An alanine at the very end of the target sequence marks this binding site, offering both a small nonpolar side chain and a backbone open to hydrogen bonding. Around it lies a mostly helical surface of leucines and isoleucines, bordered by charged residues. The target is a DNA-binding protein from Xanthomonadaceae, and the binder is a nanobody.

Target sequence: MTATELQIAQKYGAPLIPIEAVAEILGRKPNSLRVLVNHGRGDEVLAAKLRACRAQLGRRVMFRVSDIARLIDEA

Starting nanobody: QVQLVESGGGLVQSGDSLRLSCTASGRSISDFLMGWYRQAPGKRRELVADIISPVFIKYADSVKGRFTISRDNTKDTVYLQMNSLKPEDTAVYYCNARSFDEARRYWGKGTQVTVSS

The predicted pose of the binder on its target:
């Protein structure tokens, strides 16, 4: 577990987080990030990377904390 | 292309404060993860502070509690407030920008900070 992953896990308390939490971490507006991920408007490279972090929880789309941490660390 | 210009360095005494600024041109800093690095003579360049968002900031252990990084995306500027400076903080301080869409990292030319006892 990286320091980045630990920091996220400590703040949100879950291995899967919603897009609102991802937006908070990345300093983006939630709706802008939702449009980017779902419809591809804007930064296509970031959109692709975020889609790779998605996990399905029933009908809900969530993001793996470990994948978000790796995205940040690899930037 | 983005260009980064640091300012605010100088010669101060132990215990003093300084505020560094880094202004970007070419692209908005809202696209970038911003940071400050430093390099002392004979040492490798090391991370000082890294700011992803207001709620996601990383500091080197040696500066925690003394240094504060912040960013103002409307001014395309990132700041480093340095309090309780020590001689071991003497270094050239570099602004850094990196993003998710490029492997390239952008660096400023640096600003000298010298802390005398």

Every structure and binding outcome here comes from computation, and none has been measured. Numbering runs sequentially along each chain, without an antibody numbering scheme.

At the start, the nanobody engages through two loops. CDR2 lies against target residues including Ile8, Ile25 and Ile72, while CDR3 reaches Leu46, Leu71 and the terminal Ala75. Each variant is made from the working design, the best so far, and compared with it. All swaps are in the binder.

We begin with Ser53→Glu in CDR2, where the serine hydrogen-bonds to the target backbone at Glu24 and Ile25. The variant is predicted to bind far more weakly, and no reliable bound arrangement emerges. Glutamate probably fits poorly because it is longer, cannot donate a hydrogen bond as the hydroxyl does, and brings negative charge toward Glu24.

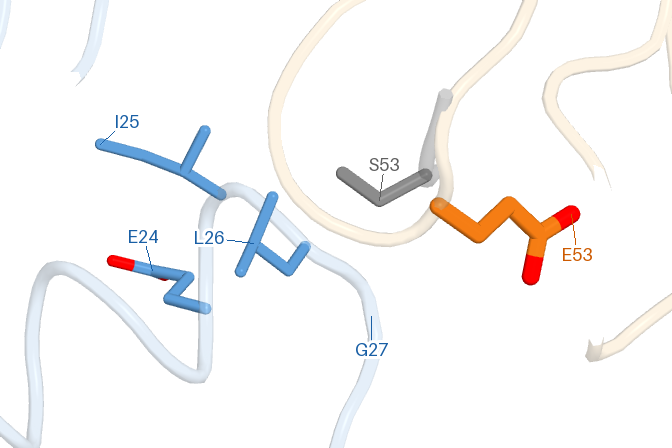
Ser53→Glu beside target Glu24 and Ile25, with the old side chain gray, the new one orange and target residues blue. These views use one predicted model apiece and draw its polar contacts as dashes; the description keeps to bonds found in a majority of the models.

Phe100→Arg changes a CDR3 residue whose ring rests against target Leu26, Leu46, Leu71 and Ala75, and whose backbone hydrogen-bonds to Lys49. Predicted binding is much weaker, and the nanobody's placement becomes uncertain. A leucine-rich patch likely offers little to compensate a charged group for leaving water.

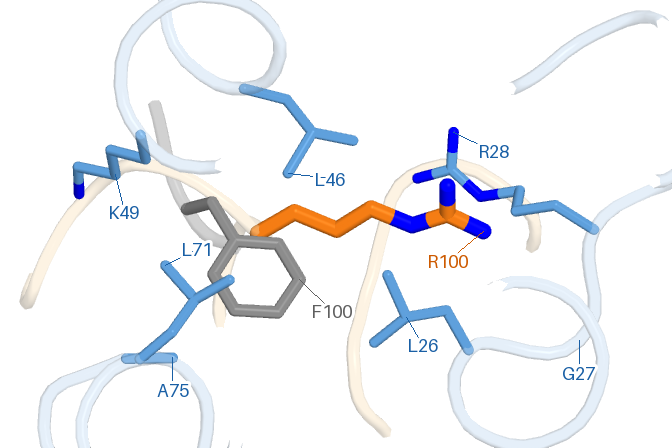
Phe100→Arg among target Leu26, Leu46, Leu71 and Ala75.

Ser53→Ala comes paired with Phe56→His. The serine bonds to the target's Glu24 and Ile25 backbone, and the phenylalanine covers Thr4, Gln7, Ile8 and Ile25. This pair is predicted to bind far more weakly, with no dependable model of the complex. Either the missing hydroxyl or the smaller, more polar ring could be responsible.

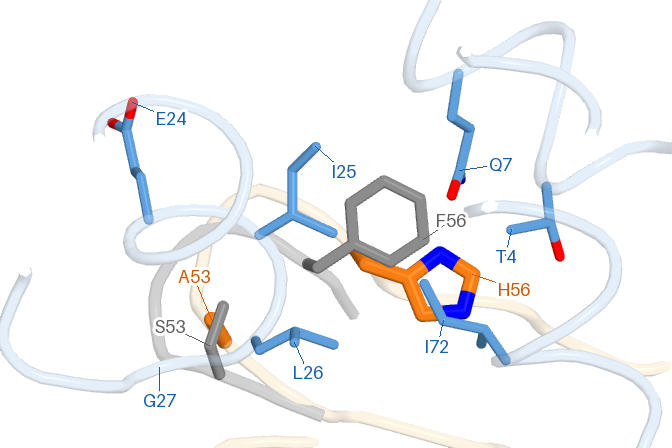
Ser53→Ala and Phe56→His with target Thr4, Gln7, Glu24 and Ile25.

Next are Ile52→Ala and Arg98→His. Ile52 touches target Leu26 and Ile72, while Arg98 lies against Ala75 and hydrogen-bonds to its backbone. The computed result is much weaker binding, without a clear docking position. Both side chains become shorter and may fall short of their partners, although their effects cannot be separated.

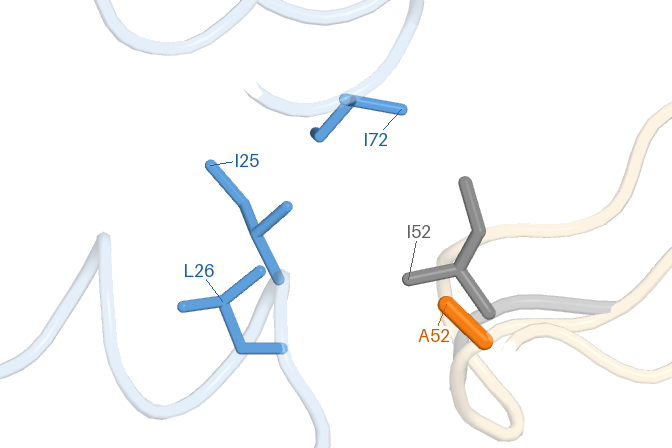
Ile52→Ala near target Ile25, Leu26 and Ile72.

Arg105→Ser alters another CDR3 arginine that hydrogen-bonds to the backbone of target Ala75. The variant is predicted to bind more weakly. Ser105 makes no lasting contact, and a new backbone hydrogen bond from binder Ile57 to target Gln7 does not make up the difference. Arginine's reach, and perhaps its charge, seems to suit the end of the target chain.

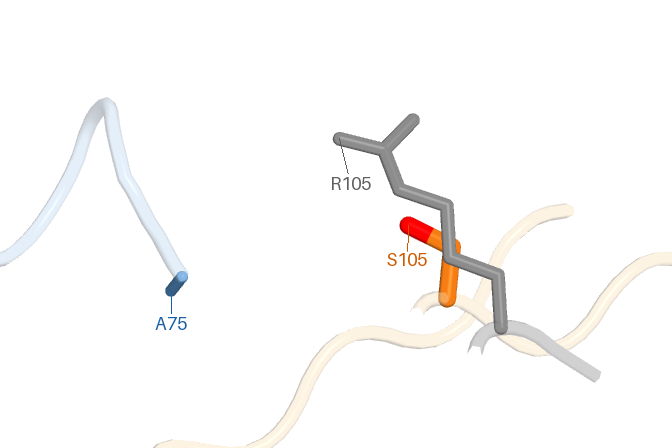
Arg105→Ser beside target Ala75.

Phe100→Arg now appears with Asp101→Glu. The ring sits on the target's leucine patch, and the aspartate touches Val45 close to the like-charged Asp43. Binding is predicted to be far weaker, and the complex cannot be modelled with confidence. Since Arg100 alone does the same, we learn little about Glu101.

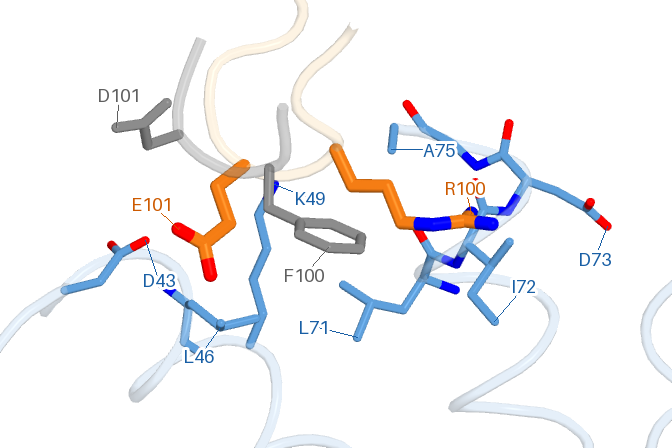
Phe100→Arg and Asp101→Glu with target Asp43, Leu46, Lys49 and Leu71.

In CDR1, Leu33→Trp replaces a side chain that only grazes target Ile72 and Ala75. This variant is predicted to bind more tightly and becomes the working design. Trp33 presses against Leu26, Ile72 and Ala75 and hydrogen-bonds to the Leu26 backbone. The indole plausibly fills space that leucine leaves empty, with its NH supplying a polar anchor.

Other binder contacts shift too. Asp101 gains a salt bridge to target Arg28 and no longer sits close to Asp43, and the Ile57 backbone bonds to Gln7. Arg98 trades its packing against Ala75 for a hydrogen bond to the Ile72 backbone, while Phe100 loses its backbone bond to Lys49.

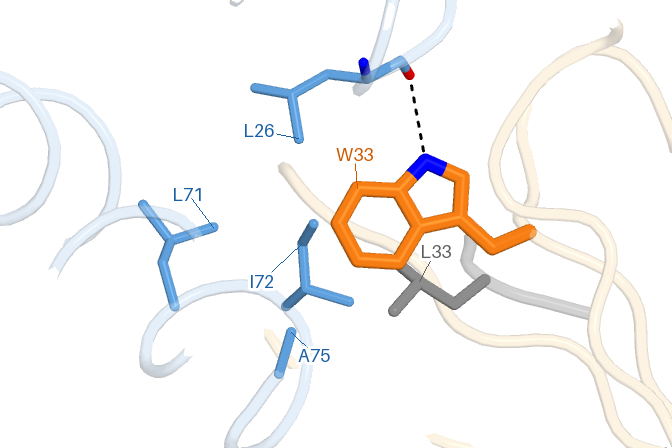
Leu33→Trp with target Leu26, Leu71, Ile72 and Ala75.

With Trp33 in place, Ile52→Gln and Phe56→Tyr are made together. Ile52 now contacts target Ile72, and Phe56 still covers Thr4, Gln7, Ile8 and Ile25. The variant is predicted to bind much more weakly and has no trustworthy bound geometry. Each swap adds a polar group at a largely nonpolar contact, so either may be costly.

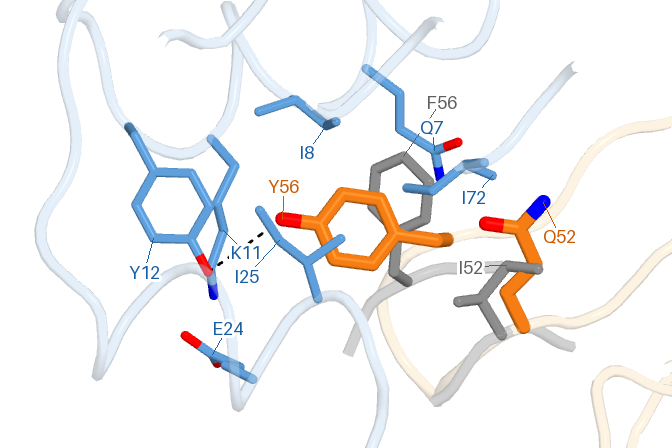
Ile52→Gln and Phe56→Tyr near target Gln7, Ile8, Ile25 and Ile72.

Ile52→Arg changes the contact with target Ile72 on its own. Far weaker binding is predicted, with the nanobody's position unresolved. A long, charged side chain is probably hard to accommodate where a compact hydrocarbon meets the target.

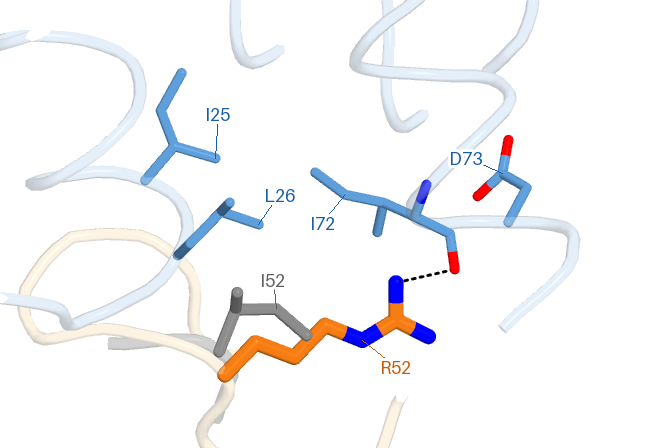
Ile52→Arg beside target Ile25, Leu26, Ile72 and Asp73.

Trp33→Val and Ile52→Phe redistribute bulk around target Ile72, which both old residues touch. The tryptophan also contacts Leu26 and Ala75. The combination is predicted to bind more weakly. Val33 has no consistent contact, Phe52 still meets Ile72, and binder Arg98 returns to packing against Ala75 while losing its bond to Ile72. Removal of the indole is a plausible cause, though Phe52 may contribute.

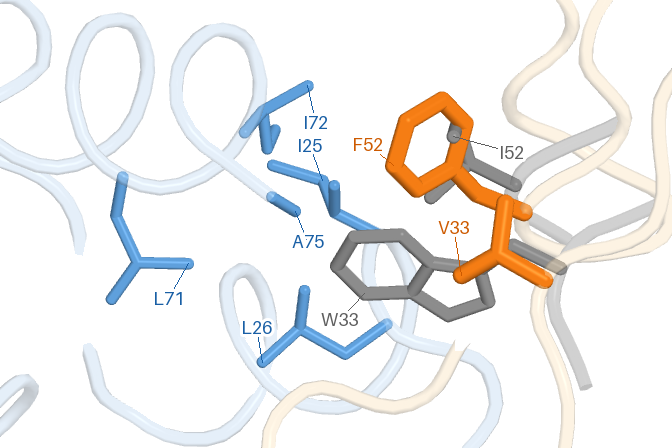
Trp33→Val and Ile52→Phe with target Leu26, Ile72 and Ala75.

Phe56→Asn puts a small amide in place of the ring lying across target Thr4, Gln7, Ile8 and Ile25. The prediction is much weaker binding, with no convincing complex. This single swap suggests that the surface around Ile8 and Ile25 needs broad nonpolar cover.

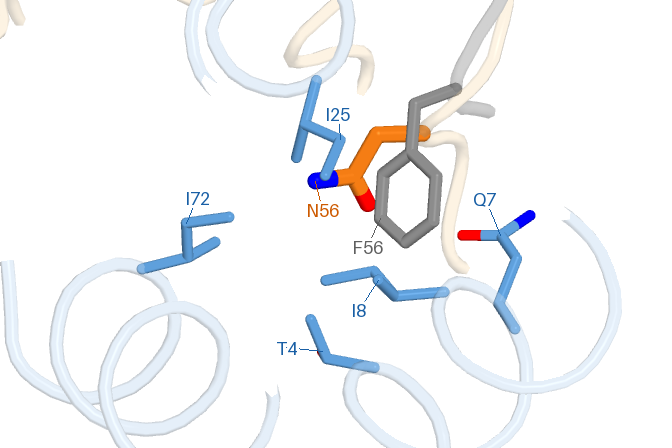
Phe56→Asn among target Thr4, Gln7, Ile8 and Ile25.

Ile52→Arg is then combined with Arg98→Phe. The isoleucine touches target Ile72, and Arg98 hydrogen-bonds to the backbone of Ile72 and Ala75. This variant is predicted to bind far more weakly and cannot be placed reliably. Arg52 is enough to produce such a result, leaving the effect of Phe98 unknown.

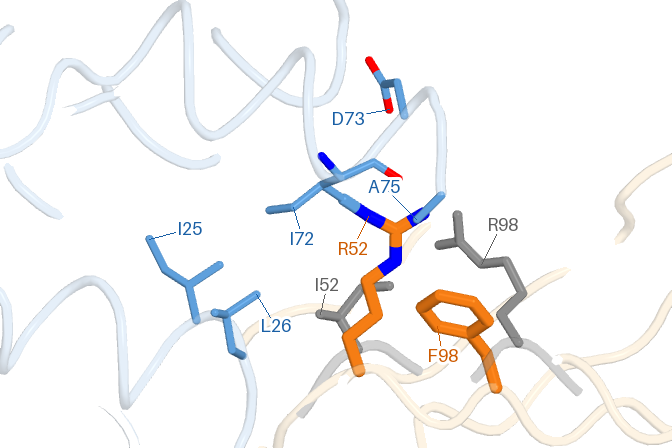
Ile52→Arg and Arg98→Phe near target Leu26, Ile72 and Ala75.

Phe56→Asp and Phe100→Leu exchange the rings on separate patches, the former by target Ile8 and Ile25, the latter by Leu26, Leu46, Leu50 and Leu71. Computed binding is far weaker, and no clear interface emerges. Given the result with Asn56, the similarly small but charged aspartate is a likely cause. Leu100 cannot be judged separately.

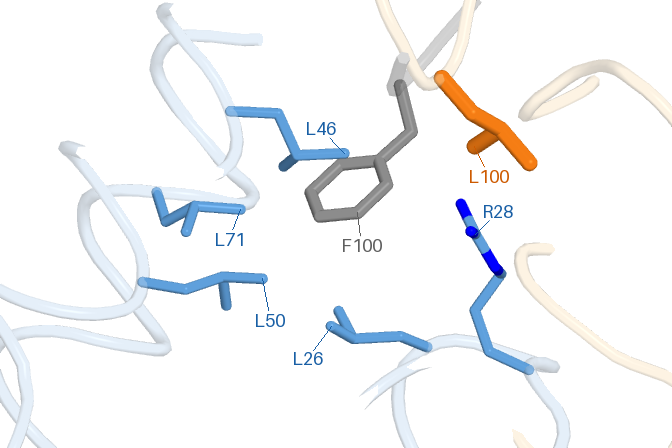
Phe100→Leu among target Leu26, Leu46, Leu50 and Leu71.

Val55→Ile and Lys58→Arg both fall in CDR2. The valine rests against target Lys11 and Glu24, while the lysine hydrogen-bonds to Thr4 and forms a salt bridge with Asp73. Together they are predicted to bind more tightly, and both enter the working design.

Ile55 and Arg58 keep the same partners, and binder Asp101 again lies near target Asp43, so the contacts do not explain the gain. Extra nonpolar surface or arginine's broader charged group might help, but neither swap can take the credit alone.

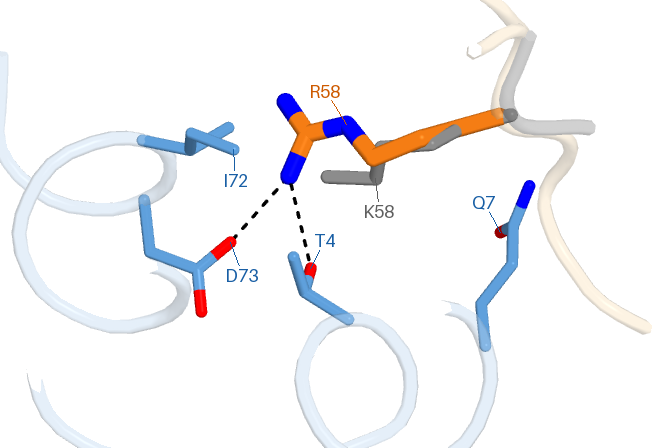
Lys58→Arg with target Thr4, Gln7, Ile72 and Asp73.

Consider Ser53→Ala with Asp101→Ser. Ser53 bonds to the target backbone at Glu24 and Ile25, and Asp101 pairs with Arg28 while lying near Asp43. The variant is predicted to bind much more weakly. Ala53 merely brushes the stretch from Glu24 to Gly27, and Ser101 hydrogen-bonds to Asp43 in place of the salt bridge. Binder Phe100 gains contact with Ala75, and Phe56 loses contact with Ile72. The missing hydroxyl at 53, the missing charge at 101, or both may account for the decline.

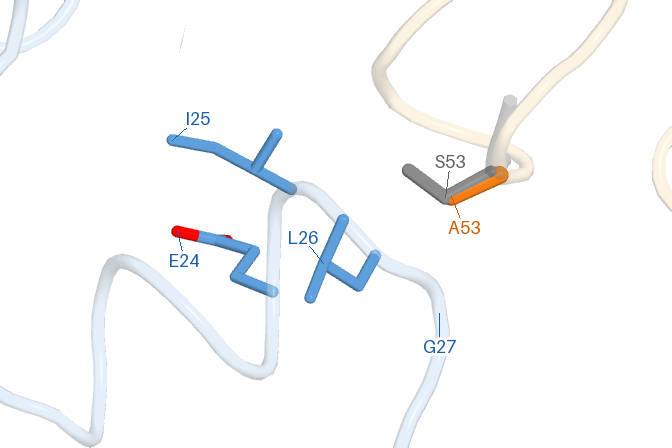
Ser53→Ala beside target Glu24, Ile25, Leu26 and Gly27.

Asp101→Glu and Ala103→Arg act on CDR3, where the aspartate sits between target Arg28 and Asp43 and the alanine scarcely reaches Val45 and Lys49. Tighter binding is predicted, and the working design takes both swaps.

Glu101 keeps the salt bridge to Arg28 and also lies along that residue. Arg103 forms a salt bridge with Asp43 and leans on Val45. Elsewhere, the backbone of binder Asp31 bonds to Arg28, and Phe100 gains contact with Leu50. Giving each of these target charges an opposite partner is a reasonable explanation for the pair's effect.

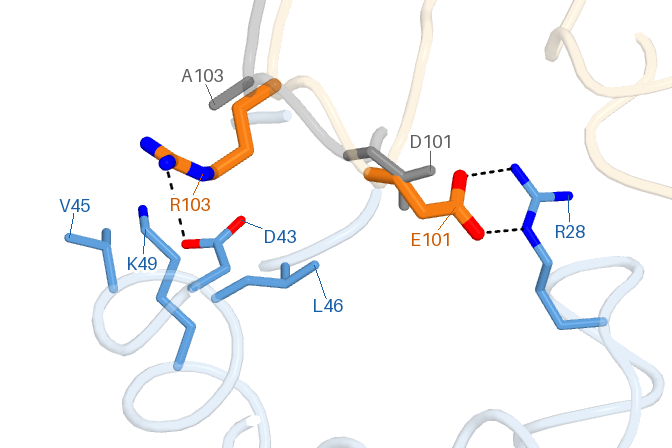
Asp101→Glu and Ala103→Arg with target Arg28, Asp43 and Val45.

Ile52→Gln and Arg103→Leu alter, respectively, the contact with target Ile72 and those with Asp43 and Val45. This pair is predicted to bind far more weakly, leaving the bound structure in doubt. Leucine cannot form the salt bridge, but Gln52 also appears in an earlier, much weaker variant, so the cause remains ambiguous.

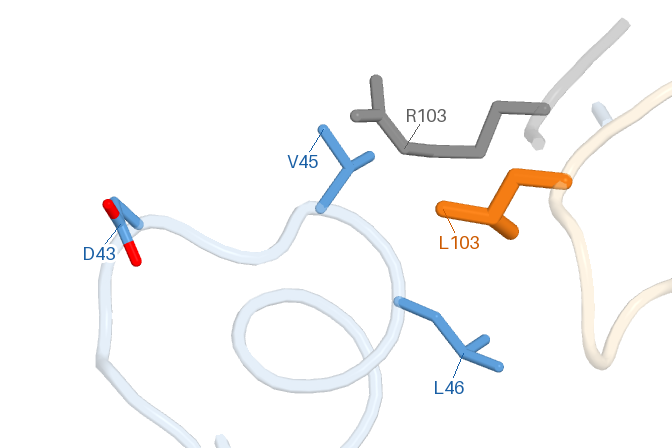
Arg103→Leu near target Asp43, Val45 and Leu46.

Arg98→Tyr replaces the side chain that hydrogen-bonds to the target backbone at Ile72 and Ala75. The variant is predicted to bind more tightly and is carried forward as the working design.

Tyr98 rests against Ala75 without those bonds. Binder Ile52 regains target Leu26, and Phe100 picks up the target's Arg28 and Leu33 while leaving Leu71. Packing is also lost between Phe56 and Ile72 and between Glu101 and Arg28. The ring may let the neighboring nonpolar groups settle better, although such mixed changes give no clear explanation.

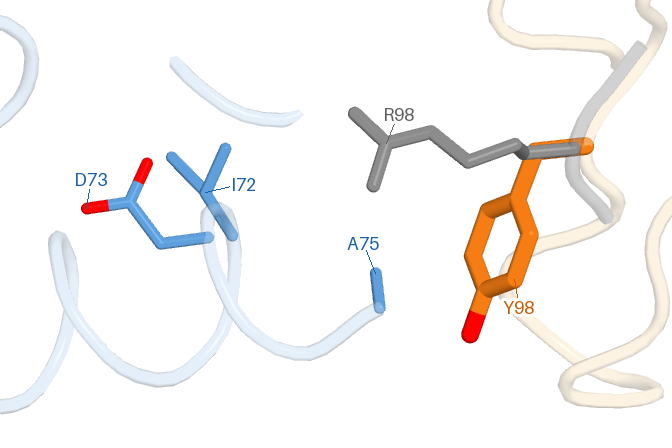
Arg98→Tyr beside target Ile72, Asp73 and Ala75.

Trp33→Phe is paired with Arg58→Tyr. The tryptophan bonds to the target's Leu26 backbone and covers Leu26, Ile72 and Ala75, while the arginine engages Thr4 and Asp73. Predicted binding is much weaker, with no well-defined complex. Phenylalanine lacks the indole NH and tyrosine lacks the positive charge, and either loss could matter.

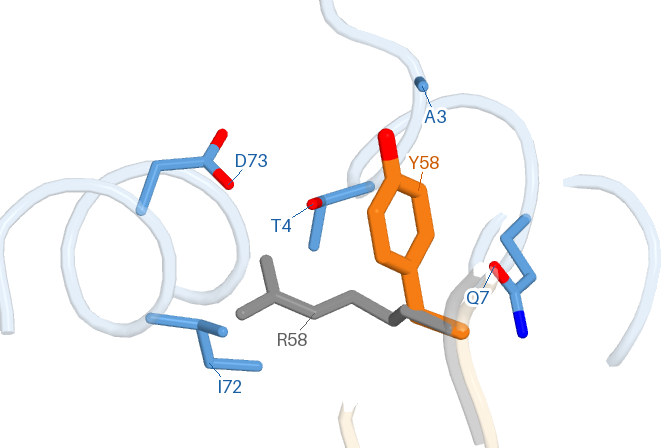
Arg58→Tyr with target Thr4, Gln7 and Asp73.

The best design overall carries Leu33→Trp, Val55→Ile, Lys58→Arg, Arg98→Tyr, Asp101→Glu and Ala103→Arg. It is predicted to bind far more tightly than the starting nanobody, and its interface is modelled with confidence.

Final sequence: QVQLVESGGGLVQSGDSLRLSCTASGRSISDFWMGWYRQAPGKRRELVADIISPIFIRYADSVKGRFTISRDNTKDTVYLQMNSLKPEDTAVYYCNAYSFEERRRYWGKGTQVTVSS

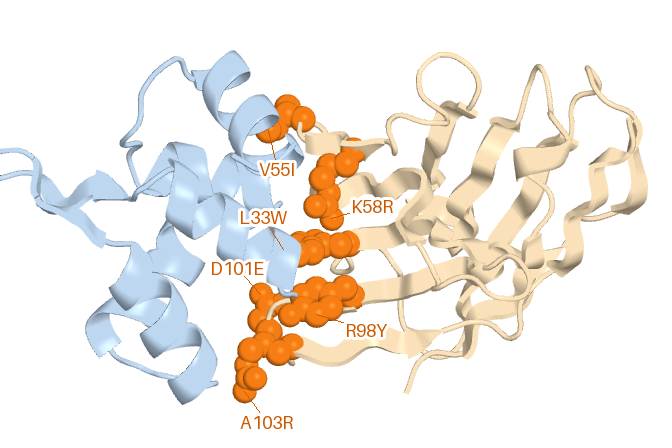
The whole final complex, with the target pale blue, the binder pale orange and side chains that differ from the start shown as orange spheres.

For this target, the predictions favor a nonpolar center built from all three binding loops. Binder Trp33 and Ile52 cover target Leu26 and Ile72, Phe56 covers Ile8 and Ile25, and Phe100 occupies the leucine patch around Leu46. At position 98, tyrosine against Ala75 is preferred to arginine. Hydrogen-bond donors of suitable reach hold the target backbone: the short Ser53 at Glu24 and Ile25, Trp33 at Leu26, and the long Arg105 at Ala75.

Around that center, the favored design matches charges, with binder Arg58 facing Asp73, Glu101 facing Arg28 and Arg103 facing Asp43, while Ile55 lies against Lys11, Glu24 and Ile25. These residues arrive in pairs, so their individual value is less certain. The clearest things to avoid, judged by single swaps, are arginine at 52 or 100, a small polar residue at 56, glutamate at 53 and a short side chain at 105.